The target is the sulfur carrier subunit of molybdopterin synthase from Acinetobacter, and the binder is a nanobody.

Target sequence: MSAVQVTIEGYGAIQRQLPSKLILDYPSEVLVSDVLAKIVNQYPEVQKALDRCACAIGEDIIARQTILKTDCTLVLLSPVAGG

Starting nanobody: EVQLVESGGGVVQPGGSLRLSCAASGFTLSDYALYWYRQAAGIERELIAIISGEGRVFYVDSVKGRFTISRDNSENTMYLQMNSLRAEDTGLYYCARAKPKDGWGINLDDDDYAYWGQGTLVTVSS

A model of the two together, with the target as the first chain:
């Protein structure tokens, strides 16, 4: 069993709609799409920004079907939606 | 007034290299995230690379390892070094900046969210 800790780093509108430190723990590997679904479940107002965001790890923009196998920081990049 | 002007496009053989420039005026580059997009005929603009105000860089998988985004703050100019070019890289290349300073957009799909340049054409053909 390989536990995975995912740290969320949001920018723009996403940053303002989430806690400044959001860490999600999983007992095993996890899809990016499942991480996003959990964030929306906890913070429903972020859904529109997350629907349009790109996801990145390090310098790599990654697909939502990517499987996260080790502890990482998931960067969420979305357009600014109003103030 | 905010302006972005791309240059450096041209015709190149597969495997070749080009360096695109995005000259900015009316704002300081390091205050904003800056973007490269491209558009092939008949499809929507696609994001290819981002550089943040503090210099963090991001790439889509299709260009990672072949393209390098950078900037020169003294020239107020962003660059895209494109190596190992392929036919699928053919298209009109745009630079963009989000409109608000705290704007961090990656899915910039209309003029309401970003300033755009005019584009510079890159053609990769034998």
């Amino acid at each position: 069993m390989s536990a995975v800790q995912v740290t969320i780093e949001g920018y723009g509108a996403i940053q303002r709609q989430l806690p400044s430190k959001l860490i999600l723990d999983y007992p095993s590997e996890v899809l990016v799409s499942d991480v996003l679904a959990k964030i929306v479940n906890q913070y429903p107002e972020v859904q529109k920004a997350l629907d349009r965001c790109a996801c990145a790890i390090g310098e790599d923009i990654i697909a939502r079907q990517t499987i996260l196998k080790t502890d990482c920081t998931l960067v969420l990049l979305s357009p600014v939606a109003g103030g | 007034e905010v302006q972005l002007v791309e240059s450096g496009g041209g015709v190149v053989q597969p495997g070749g290299s080009l360096r695109l420039s995005c000259a900015a005026s009316g704002f300081t580059l390091s205050d904003y995230a800056l973007y490269w997009y491209r558009q092939a005929a008949g499809i929507e603009r696609e994001l290819i690379a981002i550089i943040s105000g503090e210099g963090r860089v991001f790439y889509v998988d299709s260009v990672k390892g072949r393209f390098t985004i950078s900037r020169d703050n003294s020239e107020n100019t962003m660059y895209l070094q494109m190596n190992s070019l392929r036919a699928e890289d053919t298209g009109l290349y745009y630079c963009a900046r989000a409109k608000p300073k705290d704007g961090w957009g990656i899915n910039l799909d209309d003029d309401d969210y970003a300033y755009w340049g005019q584009g510079t054409l890159v053609t990769v053909s034998s």

The site on the target spans strand residues Glu9, Tyr11, Ala56, Val75 and Leu77, loops at Gly58 to Ile61 and Ser78 to Ala81, and helical residues including Arg16 and Arg52. Numbering is sequential along each chain and follows no antibody scheme. All structures and outcomes are computed predictions, untested by experiment. Each trial makes replacements in the template, the best nanobody so far.

Problem: What happens when the nanobody takes Glu54 to Asp in CDR2, with Pro100 to Gly and Ile106 to Pro in CDR3?

Solution: Predicted affinity rises, and this variant becomes the template. Asp54 grazes target Tyr11, where Glu54 had no lasting contact. Gly100 gives up proline's contact with target Val80, and position 106 leaves target Cys53 and Ala54 to brush Arg16. Binder Ile50 now meets target Ile61, which may offset the lost packing, but no single replacement can be credited.

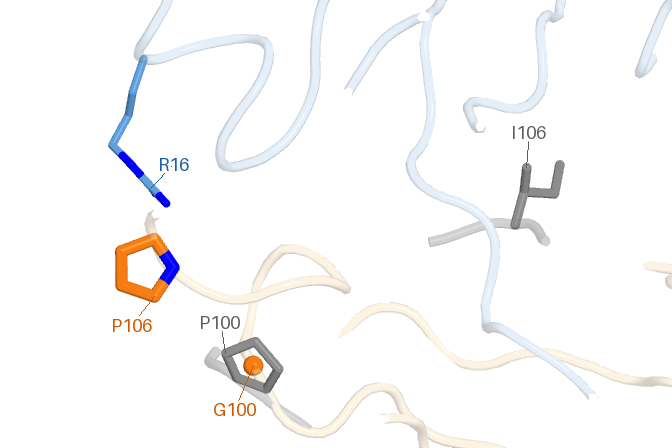
Ile106 to Pro and Pro100 to Gly, with the old binder laid onto the new pose, old side chains in gray, new ones in orange and target Arg16 in blue. Only one of the repeated predictions is pictured each time, with dashes for its possible hydrogen bonds; the text follows the consensus of the predictions, so the two can differ.

Problem: How do Val57 to Lys in CDR2 and Trp104 to Phe in CDR3 fare together?

Solution: The variant ranks about the same, so the template stays. Phe104 keeps tryptophan's contact with target Ser78 and adds Tyr11 and Leu77. Lys57 only skims target Glu59, which valine rested against, while binder Tyr59 gains packing there. Small gains and losses may cancel.

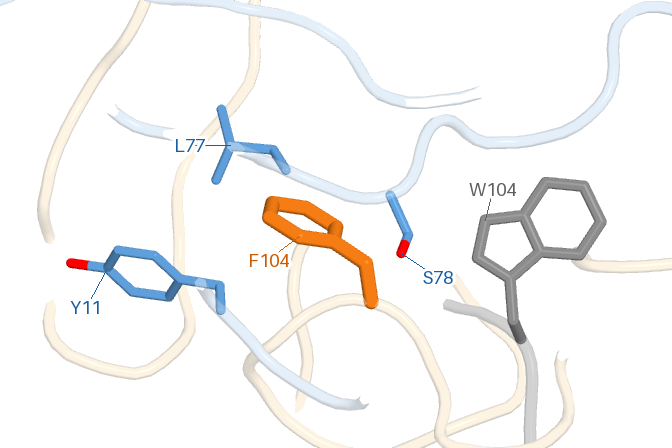
Trp104 to Phe, with target Tyr11, Leu77 and Ser78.

Problem: What does Arg97 to Phe, at the start of CDR3, do alone?

Solution: It is expected to enhance affinity and is carried forward. Arg97 had no steady partner on the target, whereas Phe97 lightly touches Val80. The pose shifts, bringing binder Ala96 against target Val80 and binder Leu108 against target Arg52. An uncharged ring plausibly suits the neighborhood of a valine, though the benefit may come mostly from the repositioning.

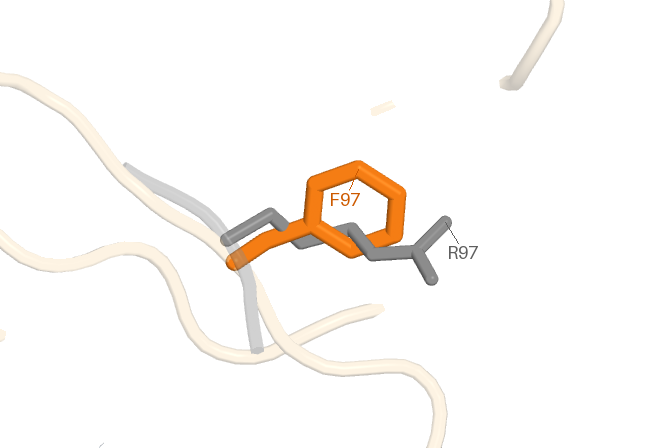
Arg97 to Phe, with no target residue close enough to draw.

Problem: What follows from Arg56 to Val in CDR2 with Pro106 to Met in CDR3?

Solution: Predicted affinity falls sharply, and the nanobody can no longer be placed reliably. In the template, Arg56 forms a salt bridge with target Glu9 and a hydrogen bond to Tyr11, and valine can make neither. Pro106 only brushed the target's Ser78 to Ala81 loop, so the arginine seems the greater loss, although this trial does not separate them.

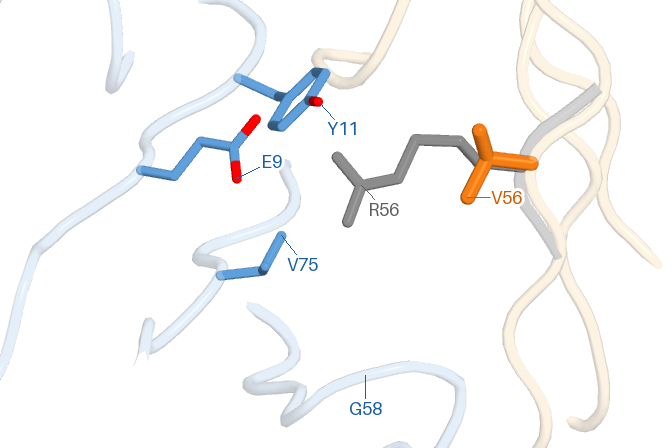
Arg56 to Val on the template's pose, with target Glu9 and Tyr11.

Problem: Where does a variant with Arg56 to Asp and, in CDR3, Asp102 to Tyr rank?

Solution: It ranks far lower, with no dependable pose. Both replacements remove a salt bridge: binder Arg56 paired with target Glu9, and binder Asp102 with target Arg16. Asp56 would also bring a negative charge toward Glu9, which may add repulsion.

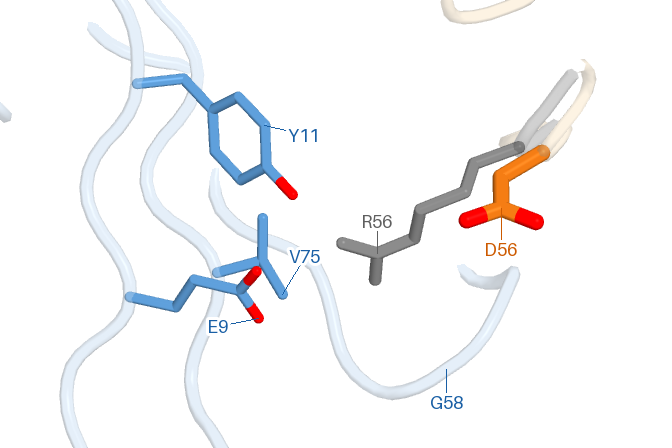
Arg56 to Asp on the template's pose, with target Glu9 and Tyr11.

Problem: What is the effect of Ile50 to Tyr and Phe58 to His in CDR2, plus Asn107 to Val in CDR3?

Solution: They are expected to reduce affinity greatly, and the binding pose becomes uncertain. Phe58 covered target Ala56, Ile61, Val75 and Leu77, Ile50 shared Ile61 and Leu77, and Asn107 lay against target Ala13. A polar histidine and a bulky tyrosine probably fit the hydrophobic patch poorly, but their separate effects are unknown.

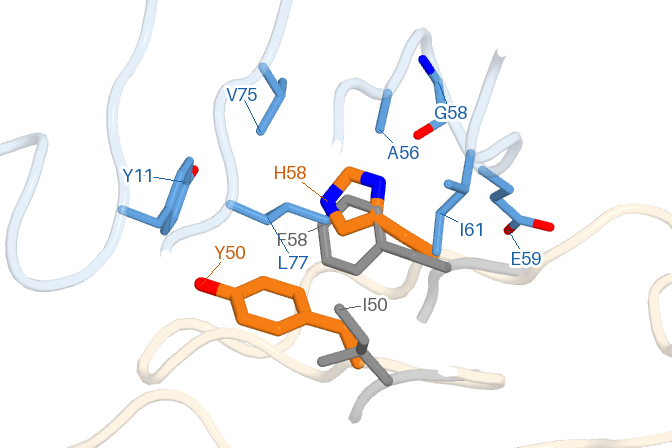
Phe58 to His and Ile50 to Tyr, with target Ala56, Ile61, Val75 and Leu77.

Problem: How does the template respond to Arg56 to Ile combined with Phe97 to Arg and Gly105 to Lys in CDR3?

Solution: Predicted affinity decreases steeply, and no trustworthy complex emerges. Isoleucine cannot reproduce Arg56's bonds to target Glu9 and Tyr11. Arg97 undoes the earlier gain near target Val80, and Lys105 adds bulk where glycine skimmed target Gly12, Ala13, Ser78 and Pro79. Any of these could contribute.

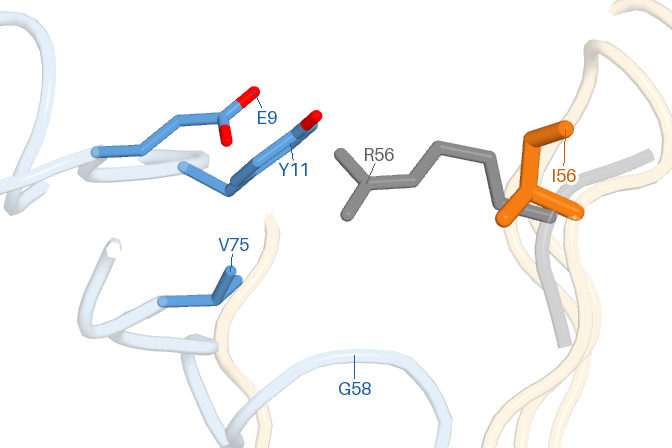
Arg56 to Ile on the template's pose, with target Glu9 and Tyr11.

Problem: What comes of pairing Phe58 to Met with Asp111 to Arg in CDR3?

Solution: The pair ranks far lower and leaves the pose unresolved. Methionine is hydrophobic but lacks the flat ring that spanned target Ala56, Ile61, Val75 and Leu77. Asp111 had no stable target contact, which points toward position 58, though the charge reversal could also matter.

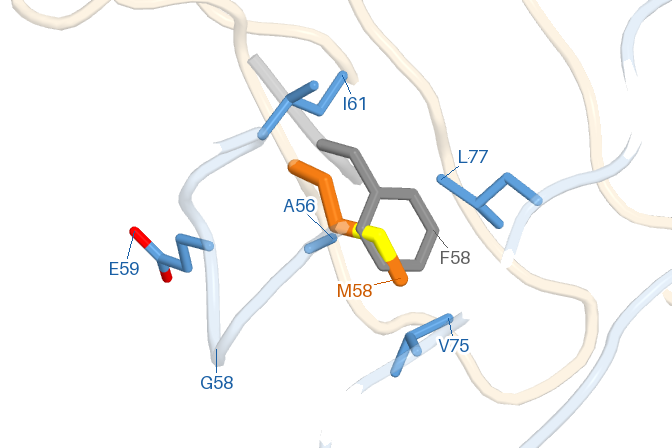
Phe58 to Met, with target Ala56, Ile61, Val75 and Leu77.

Problem: What does Tyr59 to Phe in CDR2 do?

Solution: Predicted affinity falls. Either residue makes backbone hydrogen bonds to the backbone of target Glu59 and Ile61, so the contacts do not explain the result. The lost hydroxyl might help support the nanobody's own structure.

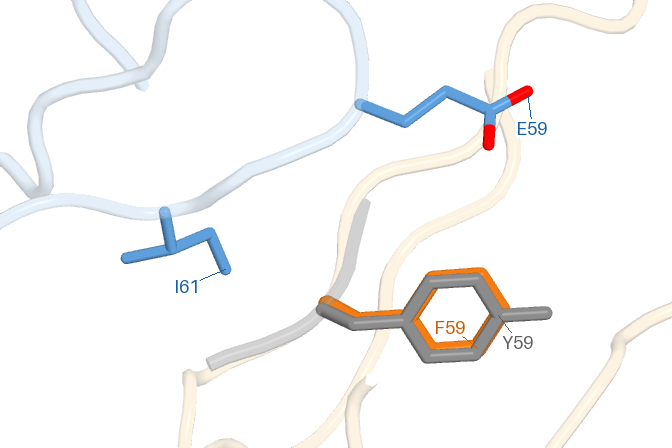
Tyr59 to Phe, with target Glu59 and Ile61.

Problem: How does Tyr35 to Gly in CDR1, together with Arg56 to Ala, compare with the template?

Solution: This variant ranks far lower, and its placement is unreliable. Tyr35 hydrogen-bonded to the backbone of target Ser78 and leaned on Val80, while Arg56 held target Glu9 and Tyr11. Glycine and alanine lack the reach and polar groups for these roles, so two separate anchors are probably lost.

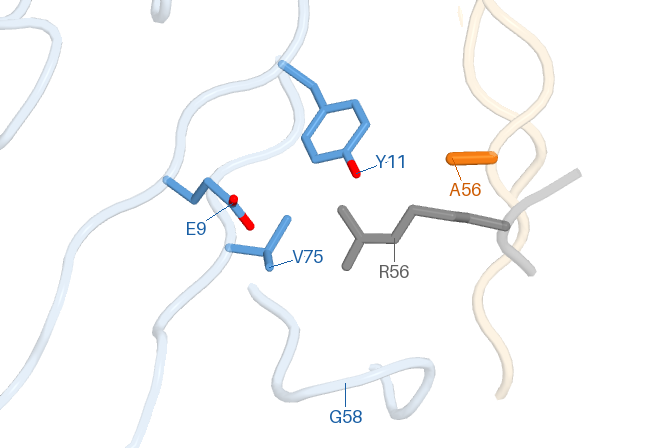
Arg56 to Ala, with target Glu9 and Tyr11.

Problem: What is the outcome of Phe58 to Ala alone?

Solution: Predicted affinity decreases greatly. Ala58 contacts target Glu59 and Ile61 but no longer reaches Ala56, Val75 or Leu77. The pose shifts: binder Arg56 trades its bonds with target Glu9 and Tyr11 for packing against Tyr11 and Val75 and a hydrogen bond to the Gly58 backbone. Binder Asp102 also loses its salt bridge with target Arg16. The ring thus appears both to fill the hydrophobic patch and to keep other contacts aligned.

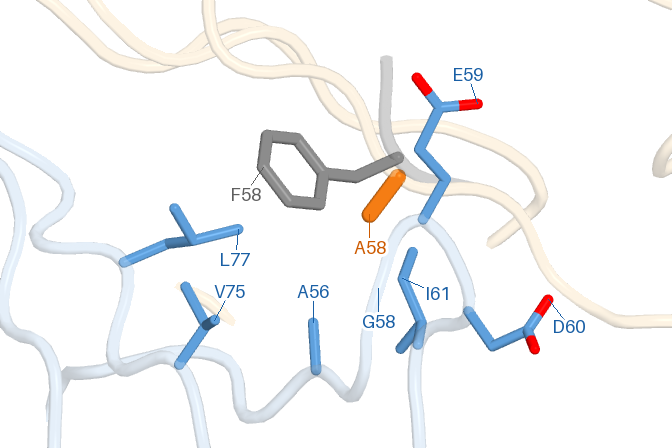
Phe58 to Ala, with target Ala56, Glu59, Ile61, Val75 and Leu77.

Problem: What happens with Trp104 to Asp and Leu108 to Val, both in CDR3?

Solution: Predicted affinity is essentially unchanged, and the template is kept. Position 104 lets go of target Tyr11 and Leu77, position 108 leaves target Arg52 to graze Arg16, and binder Asp102 loses its salt bridge. Meanwhile binder Ser52, Lys64 and Ala114 settle against target Tyr11, Asp60 and Ala81, respectively. These gains may compensate, and the tryptophan seems dispensable here.

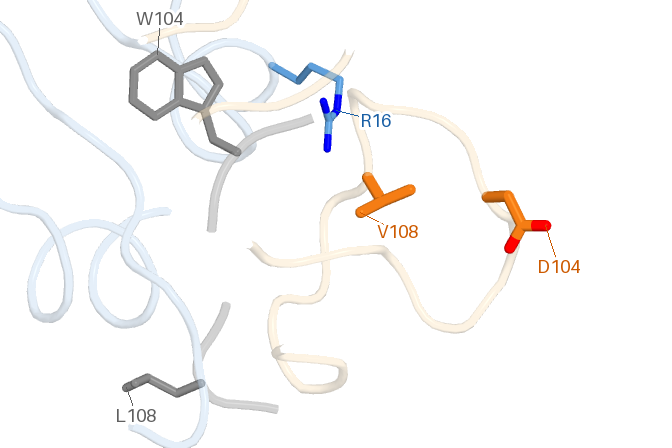
Leu108 to Val and Trp104 to Asp, with target Arg16.

Problem: How does Asp102 to Gly fare by itself?

Solution: It is expected to reduce affinity. Asp102 lay against target Arg16 and paired with its charge, whereas glycine makes no lasting contact. Binder Leu47 and Ile50 also slip off target Ile61, and binder Leu108 off target Arg52. Since the previous trial lost the same salt bridge at no net cost, this wider loosening, perhaps from glycine's flexibility, may be part of the cause.

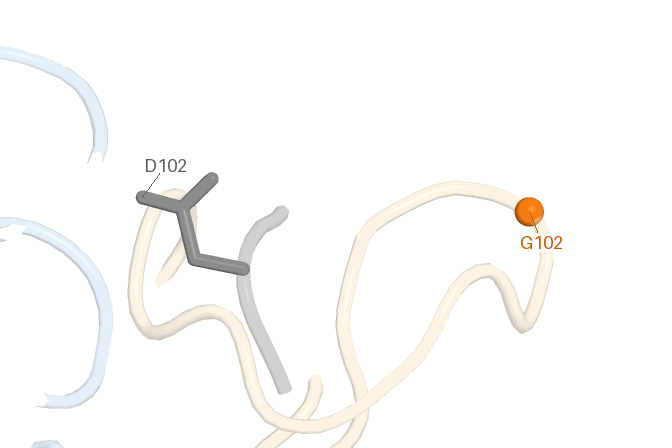
Asp102 to Gly, with no target residue near enough to draw.

Problem: Where do Ile50 to Asn and Val57 to Ile, both in CDR2, leave the design?

Solution: It ranks far lower, without a convincing pose. Asparagine puts a polar amide where Ile50 met target Ile61 and Leu77. That seems more disruptive than slightly enlarging Val57, which rested on target Glu59, but neither replacement is tested alone.

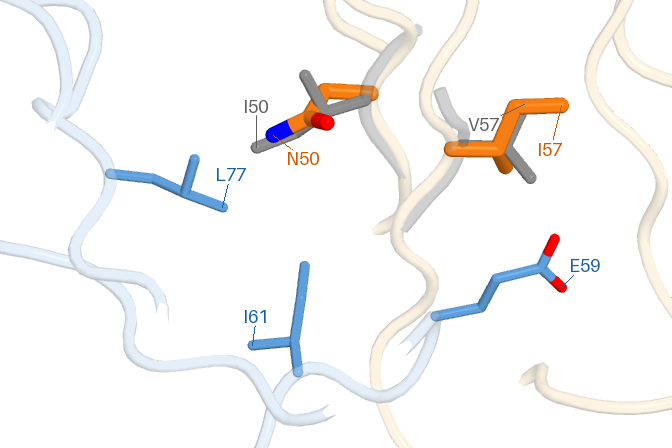
Ile50 to Asn and Val57 to Ile on the template's pose, with target Glu59, Ile61 and Leu77.

Problem: What does Arg56 to Ile do with no accompanying replacement?

Solution: Predicted affinity falls steeply, and the complex has no well-defined arrangement. This isolates position 56: exchanging arginine for a branched hydrophobic residue is enough. The likely reason is the missing salt bridge to target Glu9 and hydrogen bond to Tyr11, which also fits the valine, aspartate and alanine variants.

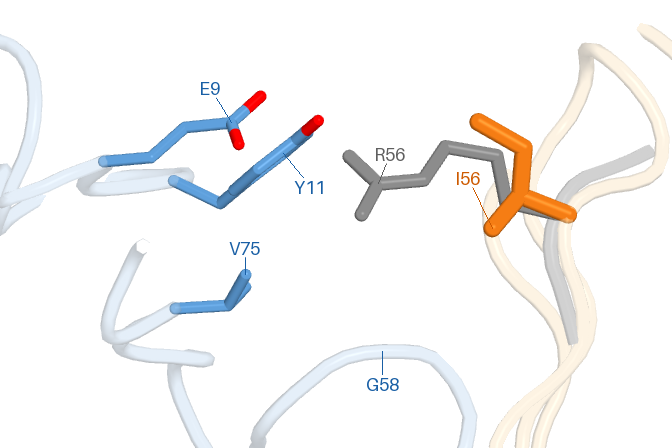
Arg56 to Ile on the template's pose, with target Glu9, Tyr11, Gly58 and Val75.

Problem: What results from Ala33 to Leu in CDR1 with Leu108 to Tyr in CDR3?

Solution: Predicted affinity increases greatly, making this the new template. Ala33 had no steady contact, but the longer leucine reaches target Tyr11 and Leu77, which binder Trp104 vacates as the pose shifts. Binder Ser52 now lies against target Tyr11, binder Asp54 hydrogen-bonds to it, and binder Lys64 gains packing with target Asp60. Tyr108 only brushes target Ala13 and Arg16, in place of leucine's contact with Arg52. Better enclosure of Tyr11 is a plausible explanation, though neither replacement can be credited separately.

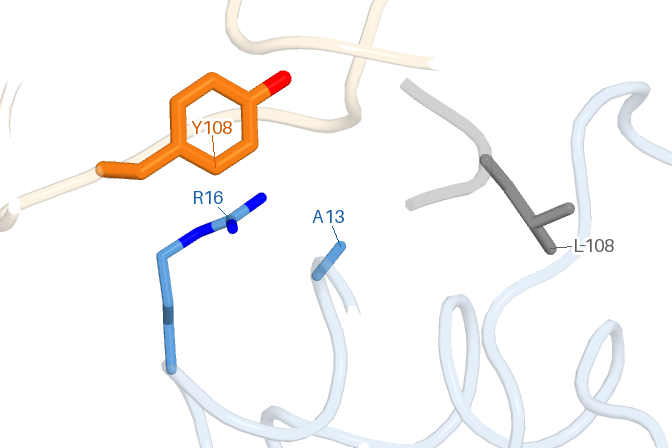
Leu108 to Tyr, with target Ala13 and Arg16.

This variant is the best overall and ranks far higher than the start. It carries Ala33 to Leu, Glu54 to Asp, Arg97 to Phe, Pro100 to Gly, Ile106 to Pro and Leu108 to Tyr.

Final nanobody: EVQLVESGGGVVQPGGSLRLSCAASGFTLSDYLLYWYRQAAGIERELIAIISGDGRVFYVDSVKGRFTISRDNSENTMYLQMNSLRAEDTGLYYCAFAKGKDGWGPNYDDDDYAYWGQGTLVTVSS

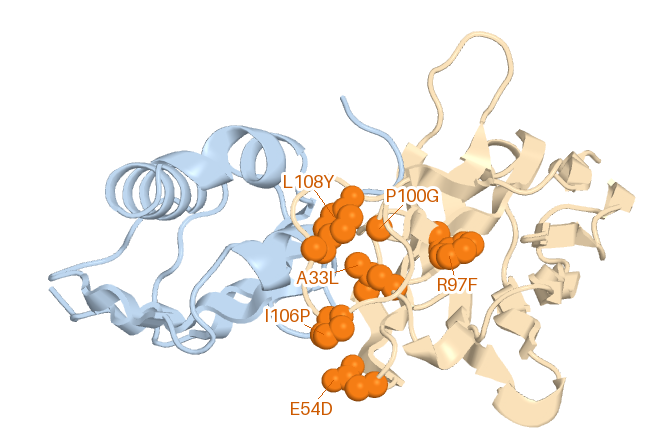
The whole final complex, with the target in pale blue, the binder in pale orange and side chains that differ from the start as orange spheres.

The predictions favor an interface centered on CDR2. The clearest preferences are arginine at binder position 56, to engage target Glu9 and Tyr11, and phenylalanine at 58, to cover target Ala56, Ile61, Val75 and Leu77. Tyrosine is preferred over phenylalanine at 59, whose backbone pairs with the target's loop. Combined replacements also suggest aliphatic side chains at binder positions 33 and 50, beside target Leu77, and tyrosine at 35, beside target Ser78 and Val80.

Around this core, the final model places framework Tyr37 and Trp116 on target Val80, and framework Leu47 and Val60 on target Ile61. Binder Lys64 and Asp111 form salt bridges with target Asp60 and Arg52, respectively. CDR3 tolerates more change, though the predictions prefer phenylalanine to arginine at 97 and aspartate to glycine at 102, even if neither is a main contact in the final model. Above all, they favor avoiding replacements that remove the long, positive side chain at 56 or make the hydrophobic core smaller or more polar.